Q: The target is a SnoaL-like domain from Streptococcus, with this sequence: MTNLETLTLFFRAENQRDWKTCQKFLHTKIIWELHEQKVSIIHGIEDYLYKIQQAYRHNTVQFSRLHTFSTDENRIVTILKNDFSQLSCDIFEFENGLIVREYKYLL

The starting binder is this nanobody, numbered sequentially along its chain: EVQLVESGGGLVQPGRSLTLSCAASGFSSRTNIMGWYRQAPGKQRELVAAIASSIPKYADSVKGRFTISRDNAKNSIYLQMNSLRPEDTALYYCAAYRALGIGEDYWGQGTQVTVSS

Here is the predicted structure of the unmutated complex.
Amino acid sequence: MTNLETLTLFFRAENQRDWKTCQKFLHTKIIWELHEQKVSIIHGIEDYLYKIQQAYRHNTVQFSRLHTFSTDENRIVTILKNDFSQLSCDIFEFENGLIVREYKYLL
Amino acid sequence: EVQLVESGGGLVQPGRSLTLSCAASGFSSRTNIMGWYRQAPGKQRELVAAIASSIPKYADSVKGRFTISRDNAKNSIYLQMNSLRPEDTALYYCAAYRALGIGEDYWGQGTQVTVSS
């Protein structure tokens, strides 16, 4: 399964709030770097899953890929658009077919 | 500190209208989604309407009857509720949250809307 295929399944699971499936694609040492009004760095799969679940706890916001670029075999850059037309740039780095780092920039 | 202050609830007869207001302070409205949620006794809290920038979303049960609007200069949202029905009776909460971001969701105290004859 390619890294792009993995990312596609991860996004589908995220939109479905299927966190058990999301977990299967995450490296245990994942680092999630969020660039909002403040920069937040989340370490490890447990804190990743906690934070992403909290972000969706009370909303039904959906998103889709607007653009996708592979910069090399282990890095995929996406532009995501949600159903309020808000945009983010999300960069995913892979190790052995697992997501090991994510950068998110709200645009 | 983020604060959300709701107003405009009350007791009204079926078929009448109410306008709810929510004033927000302590955060930038540009990156946040704001919305109205409601909870009737014994039911789960449900989305009524939400808005980001100028793009609204509505629950199916309120489409055509309710209108959400946003005044960015006043950092406020409004819910115009027309053709009210007894099933619209609930505690209505203003909420603010970030799509796909981190941070806490913010909730107001709620304002009661009661629709009965």
């Amino acid at each position: 399964m390619t890294n792009l295929e993995t990312l596609t399944l991860f996004f589908r699971a995220e939109n479905q709030r299927d966190w058990k499936t999301c977990q299967k694609f995450l490296h245990t040492k994942i680092i999630w770097e969020l660039h909002e009004q403040k920069v937040s760095i989340i370490h490890g799969i447990e804190d990743y899953l906690y934070k992403i679940q909290q972000a969706y706890r009370h909303n039904t916001v959906q998103f889709s890929r607007l653009h996708t670029f592979s910069t090399d075999e282990n890095r995929i850059v996406t532009i995501l658009k949600n159903d309020f037309s808000q945009l983010s740039c999300d960069i995913f780095e892979f190790e052995n077919g697992l997501i090991v780092r994510e950068y998110k920039y709200l645009l | 500190e983020v604060q959300l202050v709701e107003s405009g609830g009350g007791l009204v007869q079926p078929g009448r209208s109410l306008t709810l207001s929510c004033a927000a302070s302590g955060f930038s409205s540009r990156t946040n989604i704001m919305g109205w949620y409601r909870q009737a006794p014994g039911k789960q809290r449900e989305l009524v309407a939400a808005i980001a920038s100028s793009i609204p979303k509505y629950a199916d049960s309120v489409k055509g009857r309710f209108t959400i609007s946003r005044d960015n200069a006043k950092n406020s949202i409004y819910l115009q509720m027309n053709s009210l029905r007894p099933e619209d009776t609930a505690l209505y909460y203003c909420a603010a949250y970030r799509a796909l971001g981190i941070g806490e969701d913010y909730w107001g105290q709620g304002t009661q809307v009661t629709v009965s004859s």

A: All structures and outcomes here come from comparing computed models, and none is measured.

Q: Would the Ser53Asn mutant hurt the binder's grip on the target?

A: No, it is predicted to improve it, and it becomes the baseline. Ser53, in the binder's CDR2, has no lasting contact with the target. Asparagine reaches farther and hydrogen bonds to the backbone of target Phe84. That bond probably outweighs the contact lost between binder Ala52 and target Gln86.

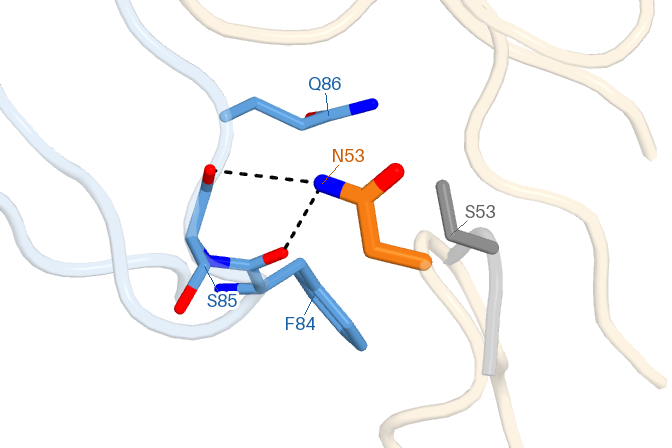
Ser53Asn, with the old side chain in gray, the new one in orange, and target Phe84, Ser85 and Gln86 in blue. In every panel, a dashed line is a polar contact in that particular model; a bond that most other predictions lack is treated as absent in the text.

Q: Is Asn32Leu + Ala52Ser harmful or helpful to the complex?

A: Very harmful, by prediction, so the baseline stays. Binder Asn32 only grazes target Gln86, while Ala52 rests against target Phe84. A hydroxyl may be unwelcome beside that ring, but the mutant cannot be placed reliably on the target, and neither change can be singled out.

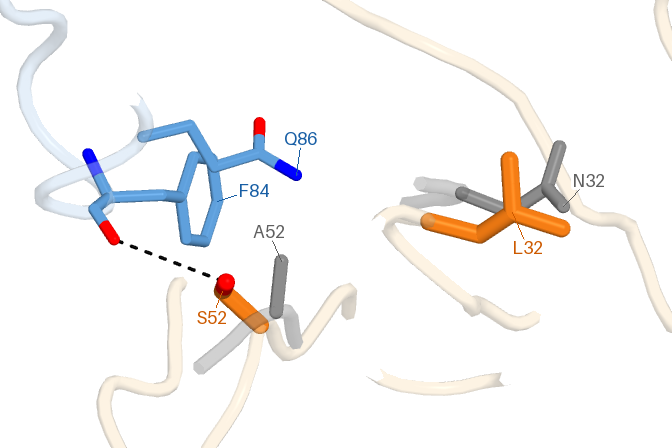
Asn32Leu + Ala52Ser, with target Phe84 and Gln86.

Q: Following Gly101Ala, how does the binder compare with the baseline?

A: It is expected to bind comparably, and the change is not kept. Gly101, in CDR3, just brushes target Ala55. Alanine adds a methyl group and meets target Leu106, a contact that brings no evident benefit.

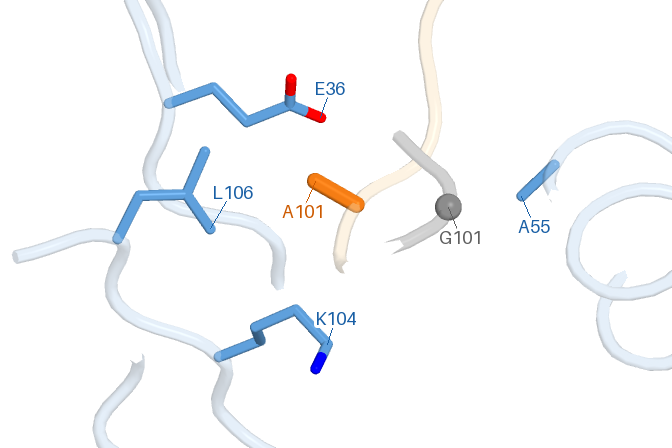
Gly101Ala, with target Glu36, Ala55, Lys104 and Leu106.

Q: Does Asn32Tyr + Ile102Leu reduce binding?

A: No, predicted binding increases, and both changes enter the baseline. Binder Ile102 lies against target Leu34, Lys104 and Leu106. Leucine, which branches farther from the backbone, occupies a different, largely hydrophobic patch of target Trp32, Ile42, Tyr48, Lys51 and Ile52. Binder Leu100 also gains contact with target Gln86 and Leu87, and a backbone hydrogen bond to target Lys104. Binder Tyr32 hardly reaches target Gln86, much like the asparagine, so the CDR3 rearrangement seems the likelier cause, though no mutant separates the two changes.

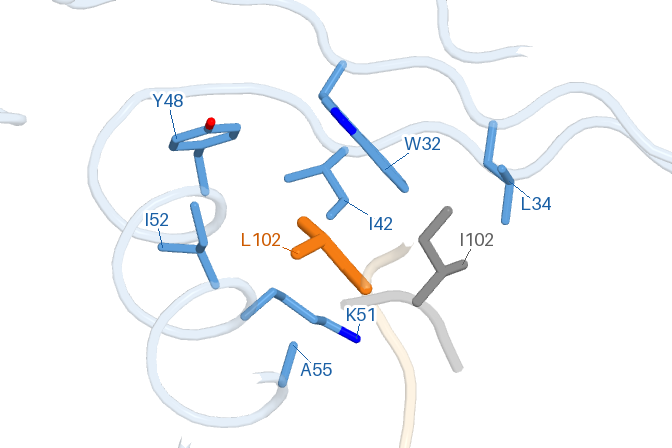
Ile102Leu, with target Trp32, Leu34, Ile42, Tyr48, Lys51 and Ile52.

Q: What does Thr31Phe do to affinity?

A: It has no discernible effect on computed affinity, so Thr31 stays. Either residue at this CDR1 position touches target Leu106 and hydrogen bonds through its backbone to target Gln86. A backbone bond needs no particular side chain, and the ring finds no new partner.

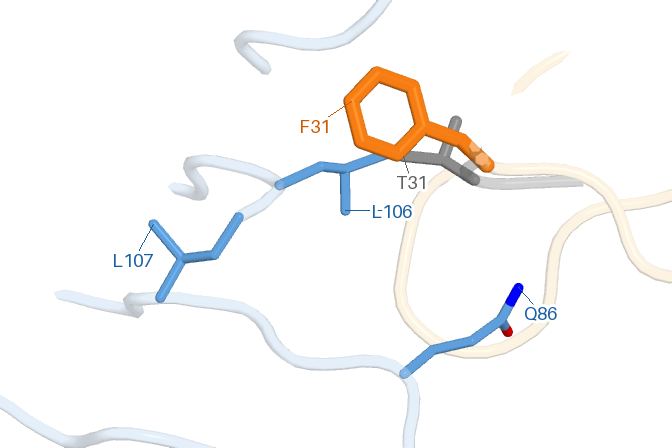
Thr31Phe, with target Gln86, Leu106 and Leu107.

Q: Would Thr31Arg + Gly103Asp be a step backward?

A: No, the prediction is more like standing still, and neither is kept. Binder Arg31 retains the bond to target Gln86 but leaves target Leu106. Binder Gly103 has no stable contact, whereas Asp103 and its neighbor Leu102 form backbone hydrogen bonds to target Glu36. However, this puts like charges together, and binder Arg98 loses its salt bridge to that glutamate. The gains and losses may cancel.

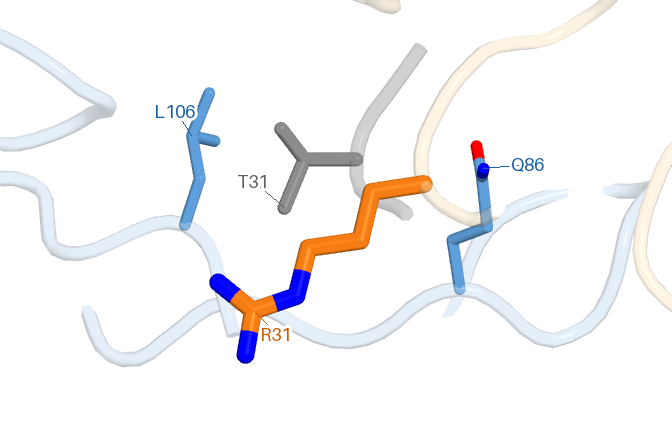
Thr31Arg, with target Gln86 and Leu106.

Q: Would Asn53Met loosen the binder's hold?

A: Yes, it is predicted to weaken binding greatly. In the baseline, binder Asn53 hydrogen bonds to the backbone of target Phe84 and Ser85. Methionine has no amide to do that job, a plausible cause, although the mutant yields no trustworthy bound structure. Asn53 stays.

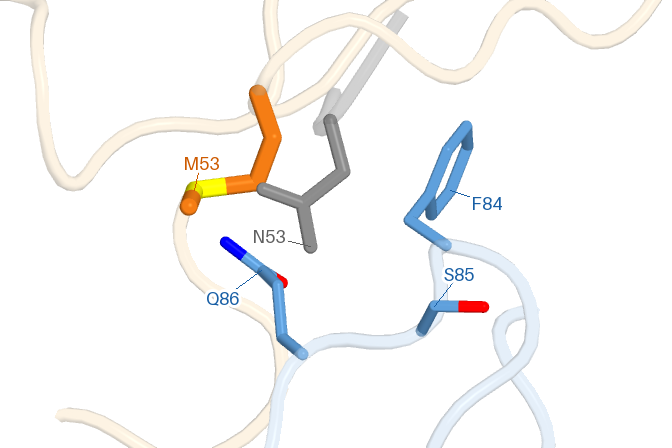
Asn53Met, with target Phe84, Ser85 and Gln86.

Q: Does Lys57Tyr help or harm the complex?

A: It harms the modelled complex badly and is dropped. Binder Lys57 lies along target Asp83 and Phe84, where a flexible, positively charged chain suits an acid next to an aromatic ring. Tyrosine is neutral and bulkier, so it may fit poorly, but the mutant's placement is too uncertain to tell.

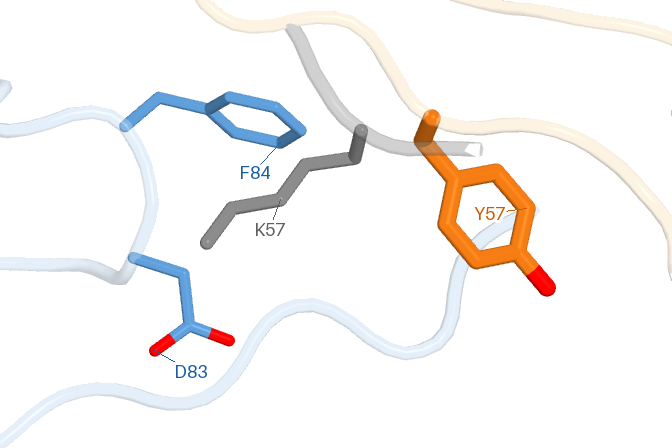
Lys57Tyr, with target Asp83 and Phe84.

Q: With Ala99Pro + Leu100Met, how does binding compare with the baseline?

A: It is predicted to be far better, and both changes are carried forward. Binder Ala99 touches only target Val61, while proline also reaches target Ala55 and Tyr56, and its ring may stiffen CDR3. Binder Met100 keeps the leucine's contacts with target Asn82, Gln86, Leu87 and Ser88, and its backbone bond to target Lys104. The new contacts belong to proline, but this pair alone cannot assign the credit.

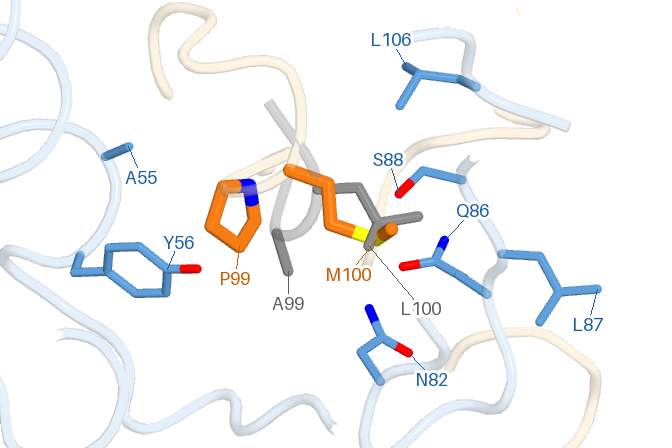
Ala99Pro + Leu100Met, with target Ala55, Tyr56, Asn82, Gln86, Leu87 and Ser88.

Q: Does the reversal Met100Leu reduce binding?

A: Yes, it sharply reduces predicted binding, so Met100 stays. Leucine now meets target Phe63 and gives up target Asn82, Gln86, Leu87 and Ser88, along with the bond to Lys104. Methionine therefore matters once binder Pro99 is present. Perhaps its unbranched chain adapts to the proline-containing loop in a way leucine cannot.

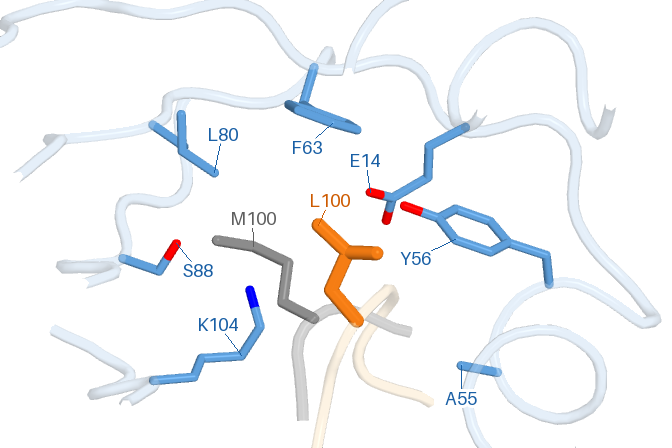
Met100Leu, with target residues including Tyr56, Phe63, Ser88 and Lys104.

Q: How does Thr31Arg by itself affect affinity?

A: Computed affinity falls steeply, and Thr31 is retained. Arginine keeps the backbone bond to target Gln86 but loses target Leu106, and binder Ile33 and Ala52 lose touch with target Val61 and Gln86, respectively. The same change is tolerated alongside Gly103Asp on an earlier baseline, also without the Leu106 contact, so its cost seems to depend on the surrounding sequence.

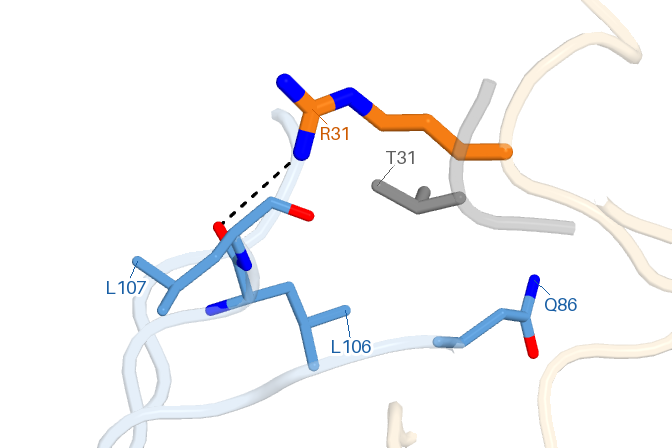
Thr31Arg, with target Gln86, Leu106 and Leu107.

Q: Would Ile33Leu set the binder back?

A: Yes, modelled binding becomes much worse, so the baseline holds. Binder Ile33 spans target Val61 and Phe84, whereas leucine reaches only Phe84. Binder Leu102 also trades target Ile52 for Leu34 and Ile42. Isoleucine's shape may help seat the binder, but these modest shifts do not fully explain so large a loss.

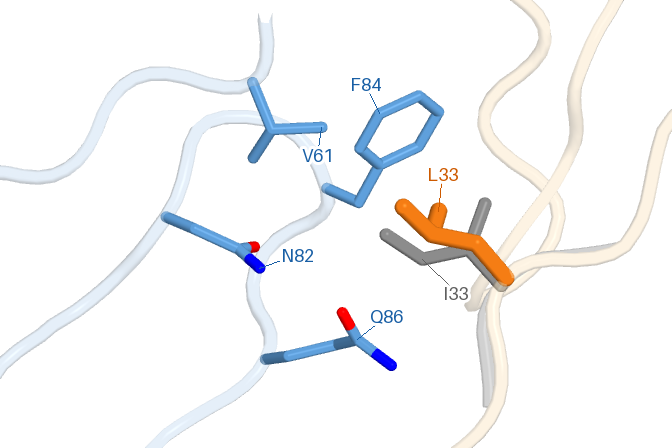
Ile33Leu, with target Val61, Asn82, Phe84 and Gln86.

Q: Would Pro99Trp + Leu102Ser hurt the binder's grip?

A: Yes, it is expected to weaken binding, and it is not kept. Tryptophan gives up proline's contact with target Ala55, hydrogen bonds to target Tyr56 and extends to target residues including Phe63 and Leu80. Serine exchanges leucine's hydrophobic contacts with target Trp32 and Ile52 for hydrogen bonds to target Glu36, Ser40 and Lys51. The whole binder shifts, and the new contacts apparently fail to make up for the old fit.

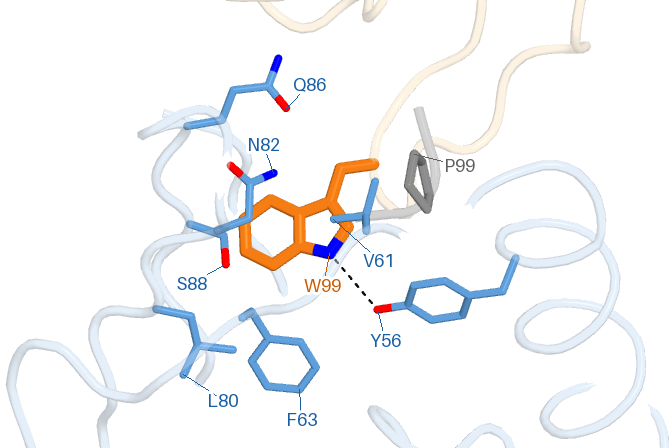
Pro99Trp, with target Tyr56, Val61, Phe63, Leu80, Asn82, Gln86 and Ser88.

Q: Is Gly101Ala harmful or helpful on the present baseline?

A: Helpful, according to the prediction, and it joins the baseline. Both residues only skim target Trp32, Leu34 and Leu106. Binder Leu102 gains target Ile42, while binder Ile33 loses target Val61 and binder Arg98 loses target Leu106, so the contacts offer no clear explanation. Alanine restricts the backbone more than glycine, which might pay off in the loop containing Pro99 and Met100, though it is neutral in the earlier one.

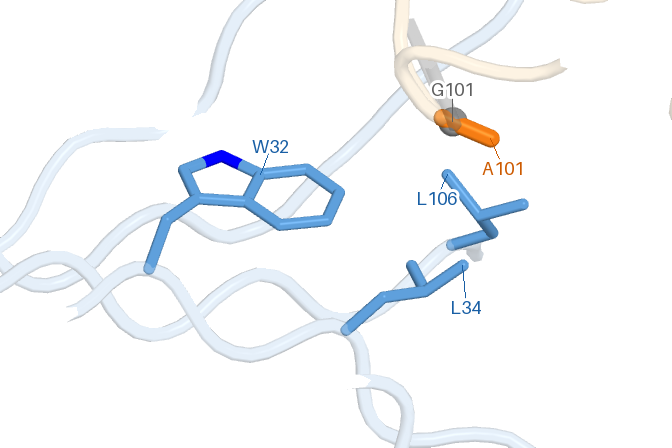
Gly101Ala, with target Trp32, Leu34 and Leu106.

Q: After Ala52Glu + Leu102Val, how does the binder measure up to the baseline?

A: It is predicted to bind far worse, with no dependable bound arrangement, and is discarded. Glutamate puts bulk and charge where binder Ala52 meets target Phe84. Valine shortens the side chain that reaches target Trp32, Ile42, Tyr48 and Ile52. Either could be responsible.

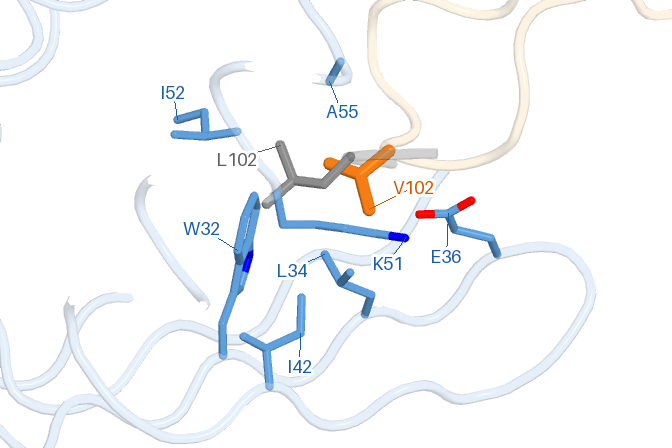
Leu102Val, with target residues including Trp32, Leu34, Ile42 and Ile52.

Q: Does Ile55Pro + Pro99Ile reduce binding?

A: Yes, predicted binding drops a long way, and neither is kept. Binder position 55 loses its contact with target Phe84, and binder Asn53 loses its bond to that residue's backbone, although binder Ser54 gains one. At position 99, isoleucine keeps target Tyr56 and Val61 but swaps Ala55 for Asn59. Adding a proline to one loop and removing one from another could disturb both.

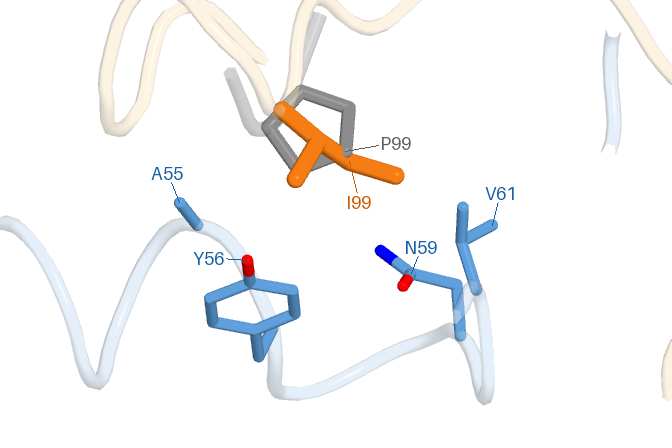
Pro99Ile, with target Ala55, Tyr56, Asn59 and Val61.

Q: What is the effect of Arg30Leu + Ile55Trp on affinity?

A: Modelled affinity decreases, so the baseline stands. Leucine cannot replace the hydrogen bond from binder Arg30 to the backbone of target Leu107. Tryptophan adds target Ser85 to isoleucine's contact with Phe84, but binder Asn53 loses its bonds to both, perhaps through crowding. A salt bridge gained between binder Lys57 and target Asp83 apparently does not compensate.

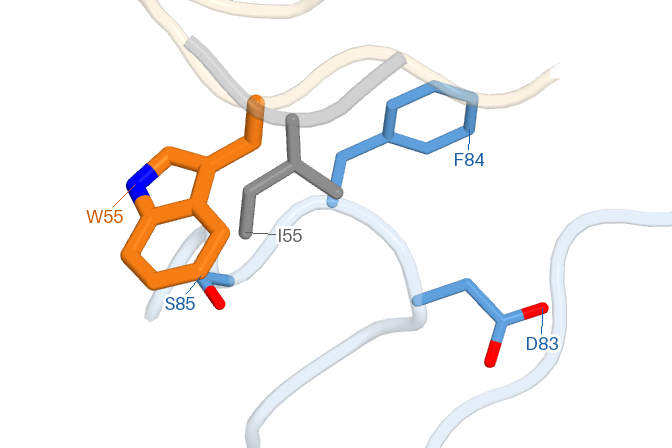
Ile55Trp, with target Asp83, Phe84 and Ser85.

Q: Would Ile51Trp + Lys57Asn be a step backward?

A: Yes, a large one in the prediction, and it is not adopted. Binder position 51 scarcely meets target Phe84 with either side chain. Asn57 keeps lysine's contact with Phe84 but not with target Asp83, and binder Pro99 loses target Ala55. This echoes Lys57Tyr in suggesting that lysine matters, though the tryptophan could also distort CDR2.

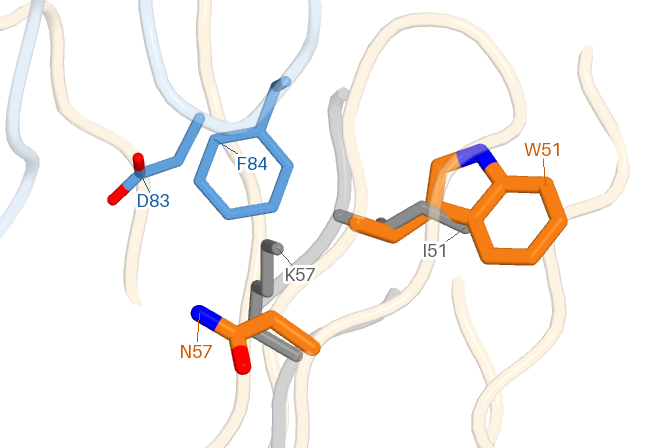
Ile51Trp + Lys57Asn, with target Asp83 and Phe84.

Q: Would Thr31Arg + Met100Leu weaken the binder's hold?

A: Yes, weaker binding is predicted, and the baseline is unchanged. Binder Arg31 leaves target Leu106 and bonds to the backbone of target Leu107, but binder Arg30 loses its own bond there. Leu100 keeps target Gln86 and Leu106 while losing Leu87, Ser88 and the bond to Lys104. The arginine thus seems merely to take over an existing bond, while CDR3 loses contact.

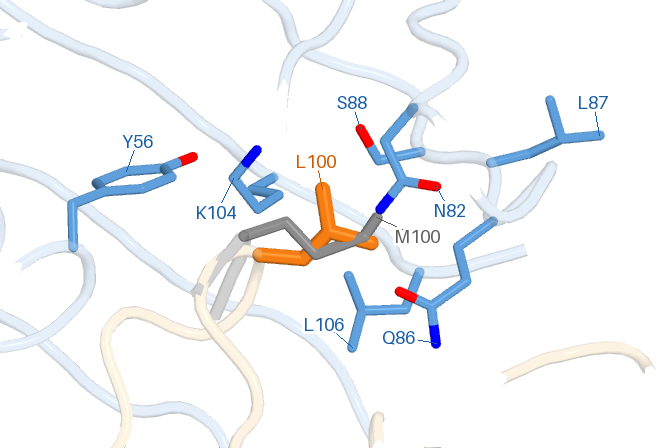
Met100Leu, with target residues including Gln86, Leu87, Ser88, Lys104 and Leu106.

Q: Which design is best overall?

A: The one carrying Asn32Tyr + Ser53Asn + Ala99Pro + Leu100Met + Gly101Ala + Ile102Leu. It is predicted to bind far better than the starting nanobody, and its interface is modelled with confidence. Its sequence is: EVQLVESGGGLVQPGRSLTLSCAASGFSSRTYIMGWYRQAPGKQRELVAAIANSIPKYADSVKGRFTISRDNAKNSIYLQMNSLRPEDTALYYCAAYRPMALGEDYWGQGTQVTVSS

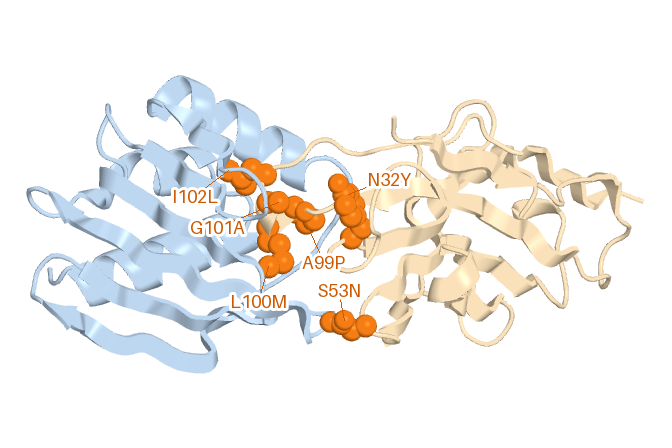
The whole final complex, with the target in pale blue, the binder in pale orange, and side chains that differ from the start as orange spheres.

Q: What does this target want from a binder?

A: The predictions favor a close fit around target Phe84, supplied by binder Ile33, Ala50, Ala52 and Ile55. Beside these, they favor an amide at binder position 53 to bond with the target backbone, and lysine at 57 next to target Asp83.

In CDR3, they favor Pro99 against target Ala55, Tyr56 and Val61, paired with a flexible Met100 along target Gln86 to Ser88. Ala101 helps in that setting, and Leu102 covers the hydrophobic patch around target Trp32. Binder Arg30, Thr31, Tyr37 and Arg98 add polar links to target Leu107, Gln86, His58 and Glu36, respectively.

The predictions disfavor methionine at binder position 53 and tyrosine at 57, and, with Pro99 present, arginine at 31 and leucine at 33 or 100. Polar residues at 52 and smaller ones at 102 also look risky, though that evidence comes only from paired changes.